# Design review: a minibinder for a zinc ribbon domain-containing protein

The target is a zinc ribbon domain-containing protein.

Target sequence: MRDPALVRSIGAPEMPPLRLPSTPEARVPVIAAVLSAIRESDTAFEATSVLRELPGRYLAVRRAVDQRDDARLELYLTPALLEQWRLSRPPEAEQTAGSGDPSVQEARLVWAERLLWEDRLTVGIDSLTTAGEEVHALTEYWTLARRRGVQTPSGPAPTECPSCGAPVGAGEDVCRYCEAELPGALHGWLLDRVDEDVDWYEGPAGFVV

Starting binder sequence: SAERAAESRPIMDAFEREHPPTSRSERRVFAILRRGLLDGEEPTPAEQREIQREARRNPAWGRLVARLAAV

Structure prediction before any mutation:
């Protein structure tokens, strides 16, 4: 059976593992400060809305990897991660049928950073995937990046595509008919890396850059 | 943006006076920061890692980067 973890499908990052404080007491104040700073420049931004929409994005990415849909992945992945996947994926002739769709059990914000040219959010995603009679429980960490200056669309989710007028289903990121991006909380946020493990450290906070 | 460049310039000028970059790596990172923030030439991912490495090595550079990120 195919390995259900996205990391194994797209390759491990060349960078060192993520290092994060091990306790919520060390992480929560830092996360809160970053989210507040983002909201000051992007008043429609809400981390809870990002987390609510992320399971749909996770499923869409997993499906696009299975289908080798580069155009769809370009909507969701940074250019660097897309290139990493293109270089590491098996030839199509060796690709096996995927398992069923994963079921996301939880998405939780574990880190946030404001960098000079981008903001980053790291989300722990717990999922279940059925392969034959086995159920695989996975935890993966998604780091999303968004360029500074990008604004979250405000207002209610549309029921019709603003570009072509076709009906829009709940939770859709892209119009099924014209493929235009649909407004939502994940606008501008792209998947930049996927990790299976985080190097959780204890003790006094060091420099986090 | 012109506003971000205008706010960043005095911060960078003051840092250069108080902590002149002397090593090769410090001069390179300072040049990357100036081009990115003042001239709009965004750094490559490798250049961004160089900035982060310098900021981790030296508290003065860490404070510079944090101050510039807040702009």
């Amino acid at each position: 059976m195919r390995d259900p973890a996205l990391v194994r499908s797209i390759g491990a990052p060349e960078m060192p593992p993520l290092r994060l404080p091990s306790t919520p007491e060390a992480r929560v104040p830092v996360i809160a400060a970053v989210l507040s700073a983002i909201r000051e420049s992007d008043t429609a931004f809400e981390a809870t809305s990002v987390l609510r929409e992320l399971p749909g994005r996770y499923l869409a990415v997993r499906r696009a990897v299975d289908q080798r849909d580069d155009a769809r992945l370009e909507l969701y992945l940074t250019p660097a991660l897309l290139e990493q996947w293109r270089l590491s994926r098996p030839p199509e002739a060796e690709q096996t049928a995927g398992s069923g769709d994963p079921s996301v059990q939880e998405a939780r914000l574990v880190w946030a950073e404001r960098l000079l040219w981008e903001d980053r959010l790291t989300v722990g995603i717990d999922s279940l995937t059925t392969a034959g009679e086995e159920v695989h429980a996975l935890t993966e960490y998604w780091t999303l990046a968004r360029r500074r200056g990008v604004q979250t669309p405000s207002g209610p989710a549309p029921t019709e595509c603003p570009s072509c007028g076709a009906p829009v289903g709940a939770g859709e990121d892209v119009c099924r008919y014209c493929e235009a991006e649909l407004p939502g909380a994940l606008h501008g946020w792209l998947l930049d890396r996927v990790d299976e493990d985080v190097d959780w450290y204890e003790g006094p906070a060091g420099f986090v850059v | 943006s012109a506003e971000r460049a205008a706010e960043s310039r005095p911060i960078m000028d003051a840092f250069e006076r108080e902590h002149p970059p002397t090593s090769r790596s410090e001069r390179r990172v300072f040049a990357i920061l100036r081009r990115g923030l003042l001239d709009g030439e965004e750094p490559t991912p490798a250049e961004q890692r160089e900035i982060q490495r310098e900021a981790r090595r030296n508290p003065a550079w860490g404070r510079l980067v944090a101050r510039l990120a807040a702009v």

All structures and outcomes here are computed predictions, and none has been tested by experiment.

## The binder's loop and helix 3

Round 1 changes Glu42 to Pro in the binder's loop between helices 2 and 3, and the variant scores below the starting design. The glutamate lies against the target's Trp117 and forms a salt bridge with the target's Arg147, whereas proline only grazes them. Proline's side chain curls back onto its own backbone, so a likely cost is poorer cover for the broad tryptophan ring. The starting design remains the running best.

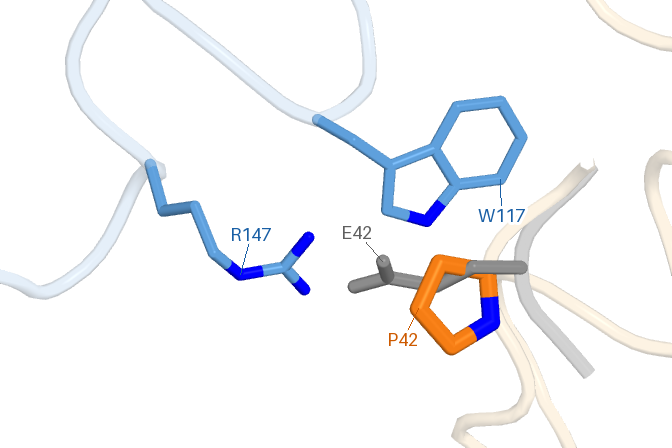
Glu42 to Pro beside the target's Trp117 and Arg147, with the old side chain in gray, the new one in orange and target residues in blue. Each close-up shows one of several predicted models, with close polar atoms joined by dashes; a bond that most other predictions lack is treated as absent in the text.

In round 2, Glu47 to Arg in the binder's helix 3 comes out ahead in the prediction. Neither side chain has a lasting contact with the target, but along the same helix Gln48 now meets the target's Trp117 and Ile51 reaches the target's Leu116. The benefit appears indirect: reversing the charge may alter how the helix settles against the target. Arg47 is carried forward.

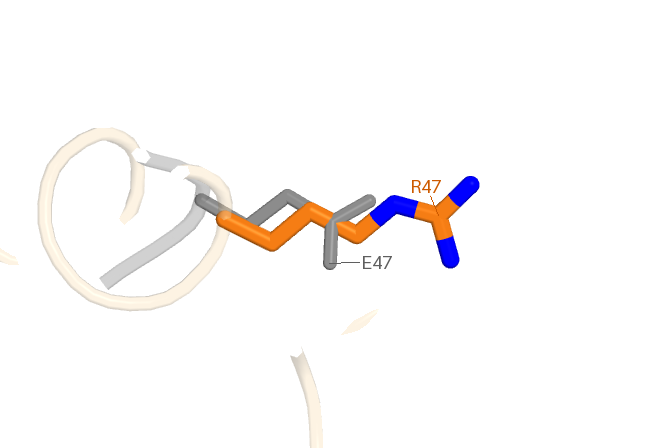
Glu47 to Arg, with no target residue near enough to be drawn.

Round 3 takes the binder's Glu42 to Gly, which is computed to be strongly unfavorable. Glycine keeps no steady hold on the target, giving up both the packing against Trp117 and the salt bridge to Arg147. As with proline, the tryptophan loses a neighbor, and glycine's flexibility may also loosen the loop. The running best keeps Glu42.

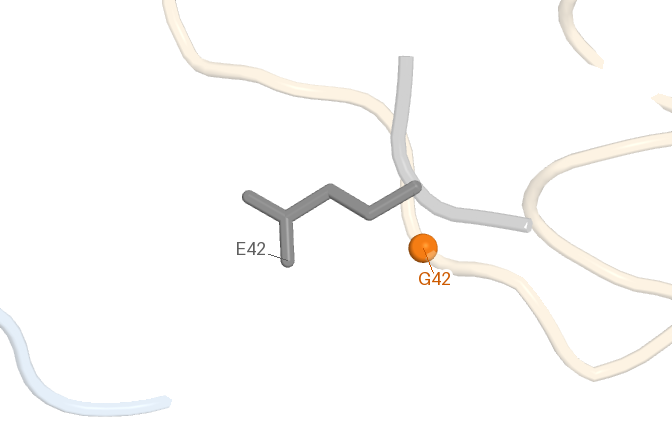
Glu42 to Gly, with the old binder laid onto the new pose and no target residue close enough to show.

## Helices 3 and 4 along the target's Arg114 to Trp117 stretch

Ala69 to Ile, in the binder's helix 4, is the substitution in round 4, and it is predicted to strengthen binding. Alanine already touches the target's Arg114 and Leu115 and makes a backbone hydrogen bond to its Arg148. Isoleucine preserves these and extends to the target's Leu116. The larger aliphatic side chain probably helps by burying more of this leucine-rich surface. Ile69 joins Arg47 in the running best.

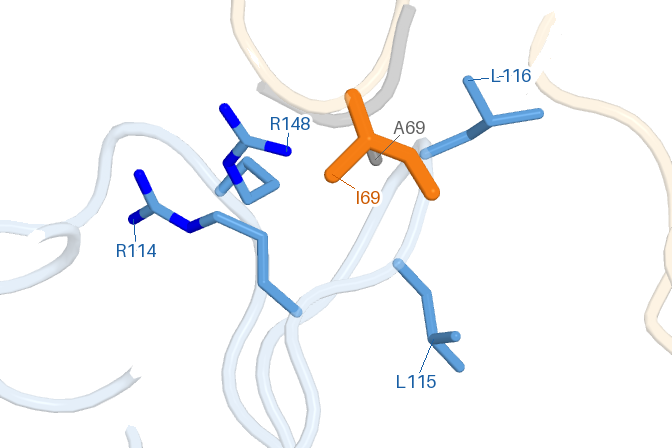
Ala69 to Ile among the target's Arg114, Leu115, Leu116 and Arg148.

Round 5 changes Ile51 to Met in the binder's helix 3 and comes out behind in the prediction. Both residues rest against the target's Trp117, and the binder's Gly36 even gains a backbone hydrogen bond to that tryptophan, so the contacts do not explain the drop. Flexible methionine may support the ring less firmly than branched isoleucine. Ile51 stays.

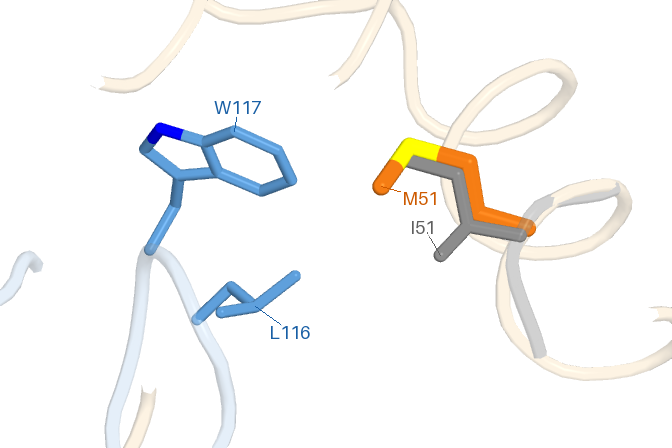
Ile51 to Met next to the target's Leu116 and Trp117.

In round 6, the binder's Ile69 to Val scores about level with the running best. Valine reaches the same target residues, Arg114, Leu115 and Leu116, and retains the backbone hydrogen bond to Arg148. A branched hydrophobic side chain seems sufficient here, with little added by isoleucine's extra carbon. Ile69 is retained.

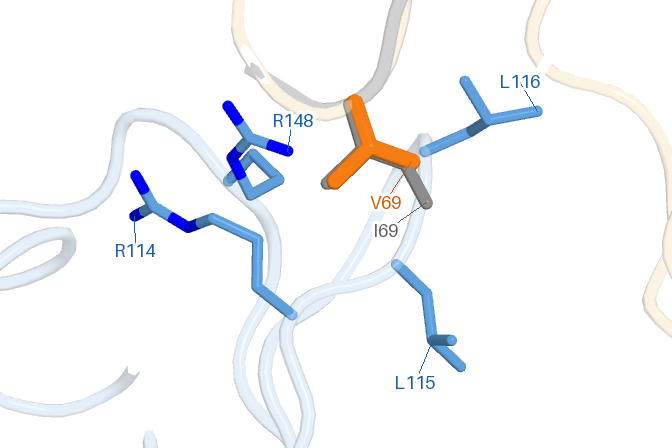
Ile69 to Val with the target's Arg114, Leu115, Leu116 and Arg148.

## The loop and helix 2 around the target's Trp117

Round 7 changes Pro43 to Ser in the binder's loop, a substitution predicted to weaken binding greatly. Serine still touches the target's Trp117, and the binder's Gly36 gains a backbone hydrogen bond to it, but neighboring Glu42 no longer lies against that residue. Proline restricts the backbone and offers a nonpolar ring that suits an aromatic partner. Small, polar serine does neither, which plausibly leaves the loop less well shaped around the tryptophan. Pro43 stays.

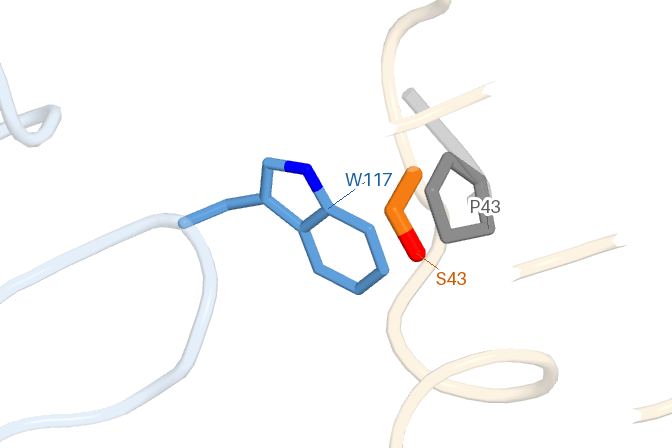
Pro43 to Ser beside the target's Trp117.

Leu33 to Val, in the binder's helix 2, scores far below the running best in round 8. Either side chain only brushes the target's Leu116 and Trp117, yet the binder shifts its position. Its Pro45 now meets the target's Arg120, and its Gln48 touches the target's Leu115 and hydrogen bonds to the backbone of Trp117. Meanwhile, the binder's Ile69 comes away from the target's Arg114 and Leu115. Leu33 may support the arrangement of the helices, a job for which valine, shorter and less suited to a helix, is poorly shaped. The substitution is dropped.

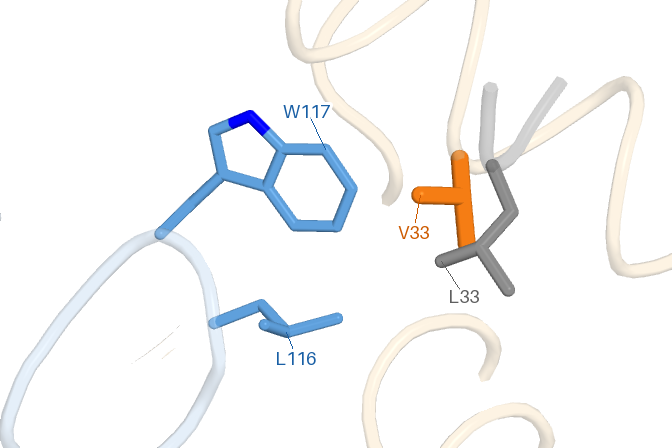
Leu33 to Val near the target's Leu116 and Trp117.

## Helix 3 and the loop, near the target's Met15 and Arg147

Round 9 changes Gln52 to Tyr in the binder's helix 3, and the result is computed to be favorable. Glutamine makes only a glancing contact with the target's Leu115. Tyrosine nestles against the target's Met15, Leu18, Leu115 and Leu116 and hydrogen bonds to the backbone of Leu116, a residue that the binder's Leu37 now also touches. An aromatic ring tipped with a hydroxyl seems well matched to a hydrophobic patch that includes an available backbone group. Tyr52 is carried forward with Arg47 and Ile69.

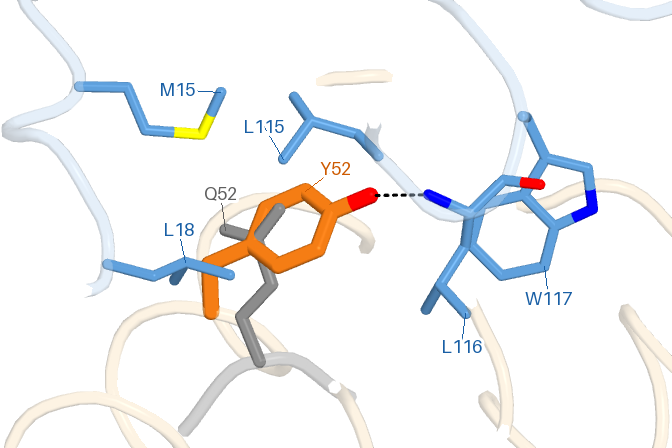
Gln52 to Tyr among the target's Met15, Leu18, Leu115, Leu116 and Trp117.

In round 10, Glu42 to Gln in the binder's loop leaves predicted binding essentially unchanged. Glutamine stays against the target's Trp117 but cannot form the salt bridge to Arg147. Elsewhere, the binder's Ile69 picks up the target's Val209, and the binder's Leu37 parts from the target's Leu116. This suggests that covering the tryptophan matters more than pairing the charges, at least with Tyr52 present. The running best is unchanged.

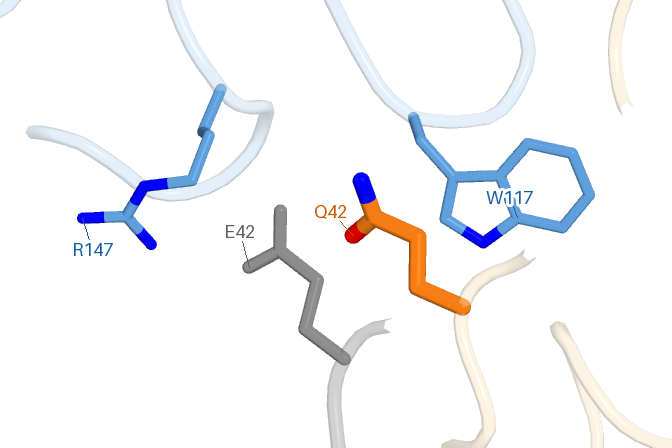
Glu42 to Gln beside the target's Trp117 and Arg147.

Round 11 reverses the charge at that binder position, Glu42 to Lys, and comes out roughly even in the prediction. Lysine maintains contact with the target's Trp117 without the salt bridge, although the binder sits differently and its Leu37 loses touch with the target's Leu116. The methylene groups of lysine can presumably serve the tryptophan much as those of glutamate do, whatever the charge at the tip. Glu42 is kept.

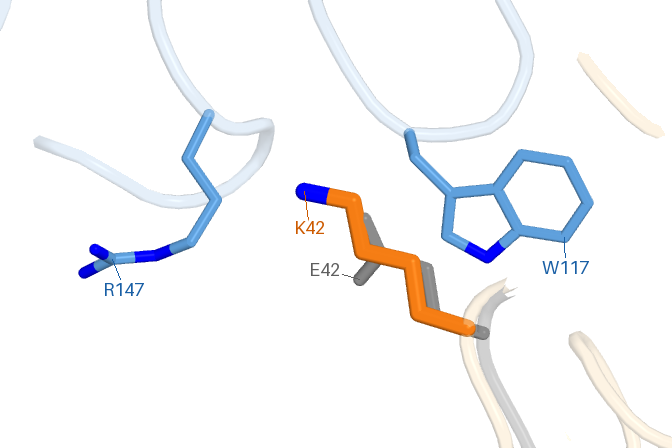
Glu42 to Lys with the target's Trp117 and Arg147.

The binder's Tyr52 to His, in round 12, is predicted to weaken binding. Histidine still meets the target's Leu115 and Leu116 but loses Met15, Leu18 and the hydrogen bond to the Leu116 backbone. The smaller, more polar ring apparently cannot span the patch. The binder's Leu37 also leaves the target's Leu116, though that happens in neutral rounds too and is a less likely cause. Tyr52 stays.

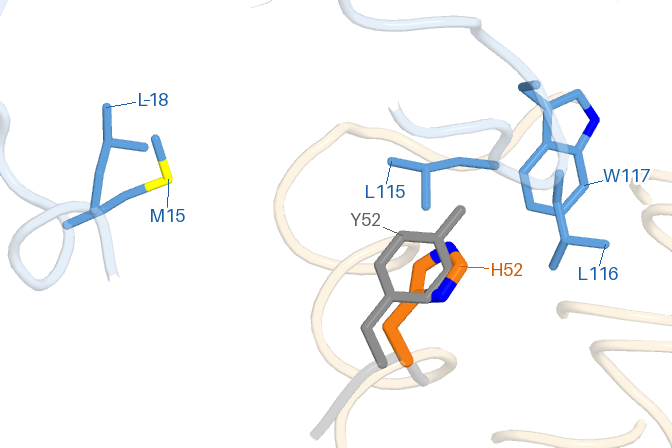
Tyr52 to His among the target's Met15, Leu18, Leu115, Leu116 and Trp117.

Round 13 changes Arg49 to Met in the binder's helix 3 and is computed to be about neutral. Arginine just skims the target's Met15, methionine finds no consistent partner, and the contact between the binder's Leu37 and the target's Leu116 again lapses. Position 49 appears too peripheral for this hydrophobic replacement to help, and Arg49 remains.

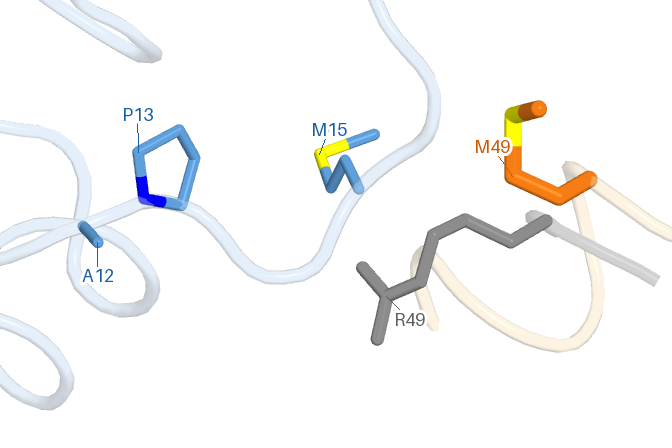
Arg49 to Met near the target's Ala12, Pro13 and Met15.

In round 14, Glu42 to Thr in the binder's loop scores on a par with the running best. Threonine keeps the contact with the target's Trp117 and gives up the salt bridge. The binder's Gly36 gains a backbone hydrogen bond to that tryptophan, its Tyr52 and Ala55 reach the target's Phe207, and its Leu37 loses the target's Leu116. Across position 42, the neutral replacements all stay against the tryptophan, while proline and glycine, tried on earlier designs, do not. Threonine is not adopted.

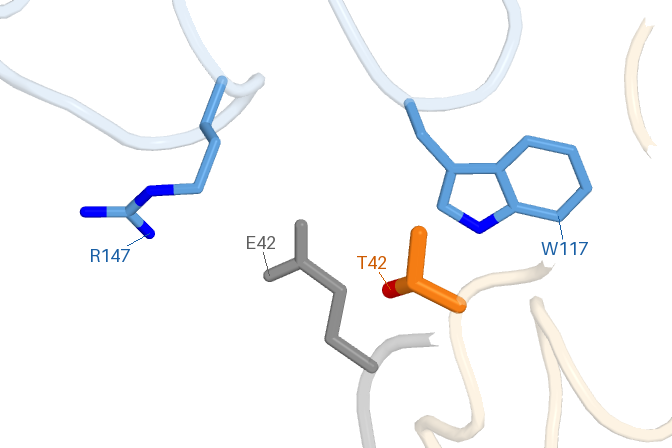
Glu42 to Thr beside the target's Trp117 and Arg147.

Round 15 changes Ala55 to Gly in the binder's helix 3 and comes out far behind in the prediction. Alanine has only a faint contact with the target's Leu18, and glycine has no stable one, but the binder moves on the target. Its Leu37 and Val65 lose the target's Leu116, and its Ile51 loses Trp117. In exchange, its Pro45 meets the target's Arg120, while its Gln48 touches the target's Leu115 and hydrogen bonds to the Leu116 backbone. Alanine favors helices and glycine tends to destabilize them, so a less stable helix 3 is a reasonable explanation. Ala55 stays.

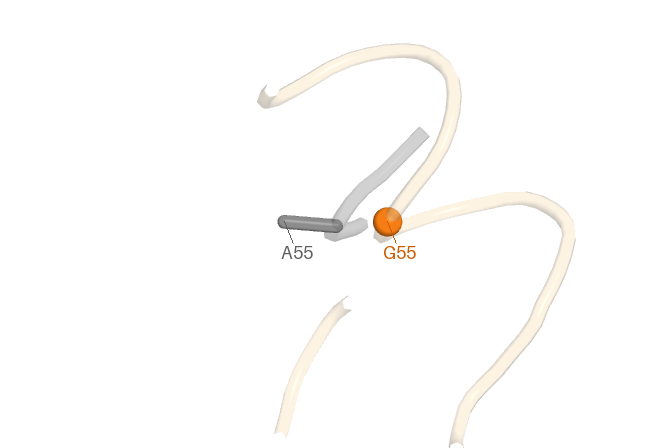
Ala55 to Gly, with the old binder superimposed on the new pose and no target residue within drawing range.

## The interface as a whole

The best design overall is the one from round 9, combining Glu47 to Arg, Gln52 to Tyr and Ala69 to Ile. It scores far above the starting design, and its interface is predicted with confidence.

Final binder sequence: SAERAAESRPIMDAFEREHPPTSRSERRVFAILRRGLLDGEEPTPARQREIYREARRNPAWGRLVARLIAV

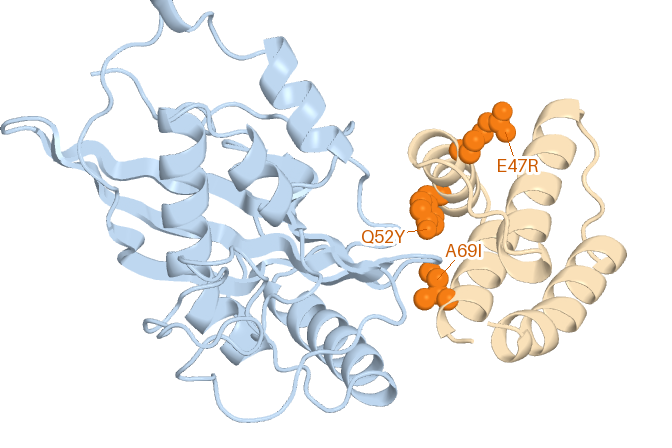
The whole final complex, with the target in pale blue, the binder in pale orange and the side chains that differ from the start as orange spheres.

The predictions favor a binder that surrounds the target's Leu115, Leu116 and Trp117 with nonpolar surface. The binder's Leu37, Glu42, Pro43, Gln48 and Ile51 gather around the tryptophan, while its Leu37, Tyr52, Val65 and Ile69 cover Leu116. The binder's Arg4 and Arg56 add hydrogen bonds to the target's backbone at Leu116 and Pro16 respectively, though no round tests their value.

On the binder, position 52 is best served by tyrosine, which reaches the target's Met15 and Leu18 while supplying a hydrogen bond. Position 69 favors a branched hydrophobic residue, either isoleucine or valine. Position 42 accepts negative, neutral or positive side chains that stay against the target's Trp117. Proline is preferred to serine at 43, isoleucine to methionine at 51, and arginine to glutamate at 47, the last apparently for indirect reasons.

The predictions disfavor proline or glycine at binder position 42 and histidine in place of Tyr52. They also argue against trimming Leu33 or Ala55: these binder residues hardly meet the target, yet the smaller replacement tried at each shifts the pose and is predicted to weaken binding greatly.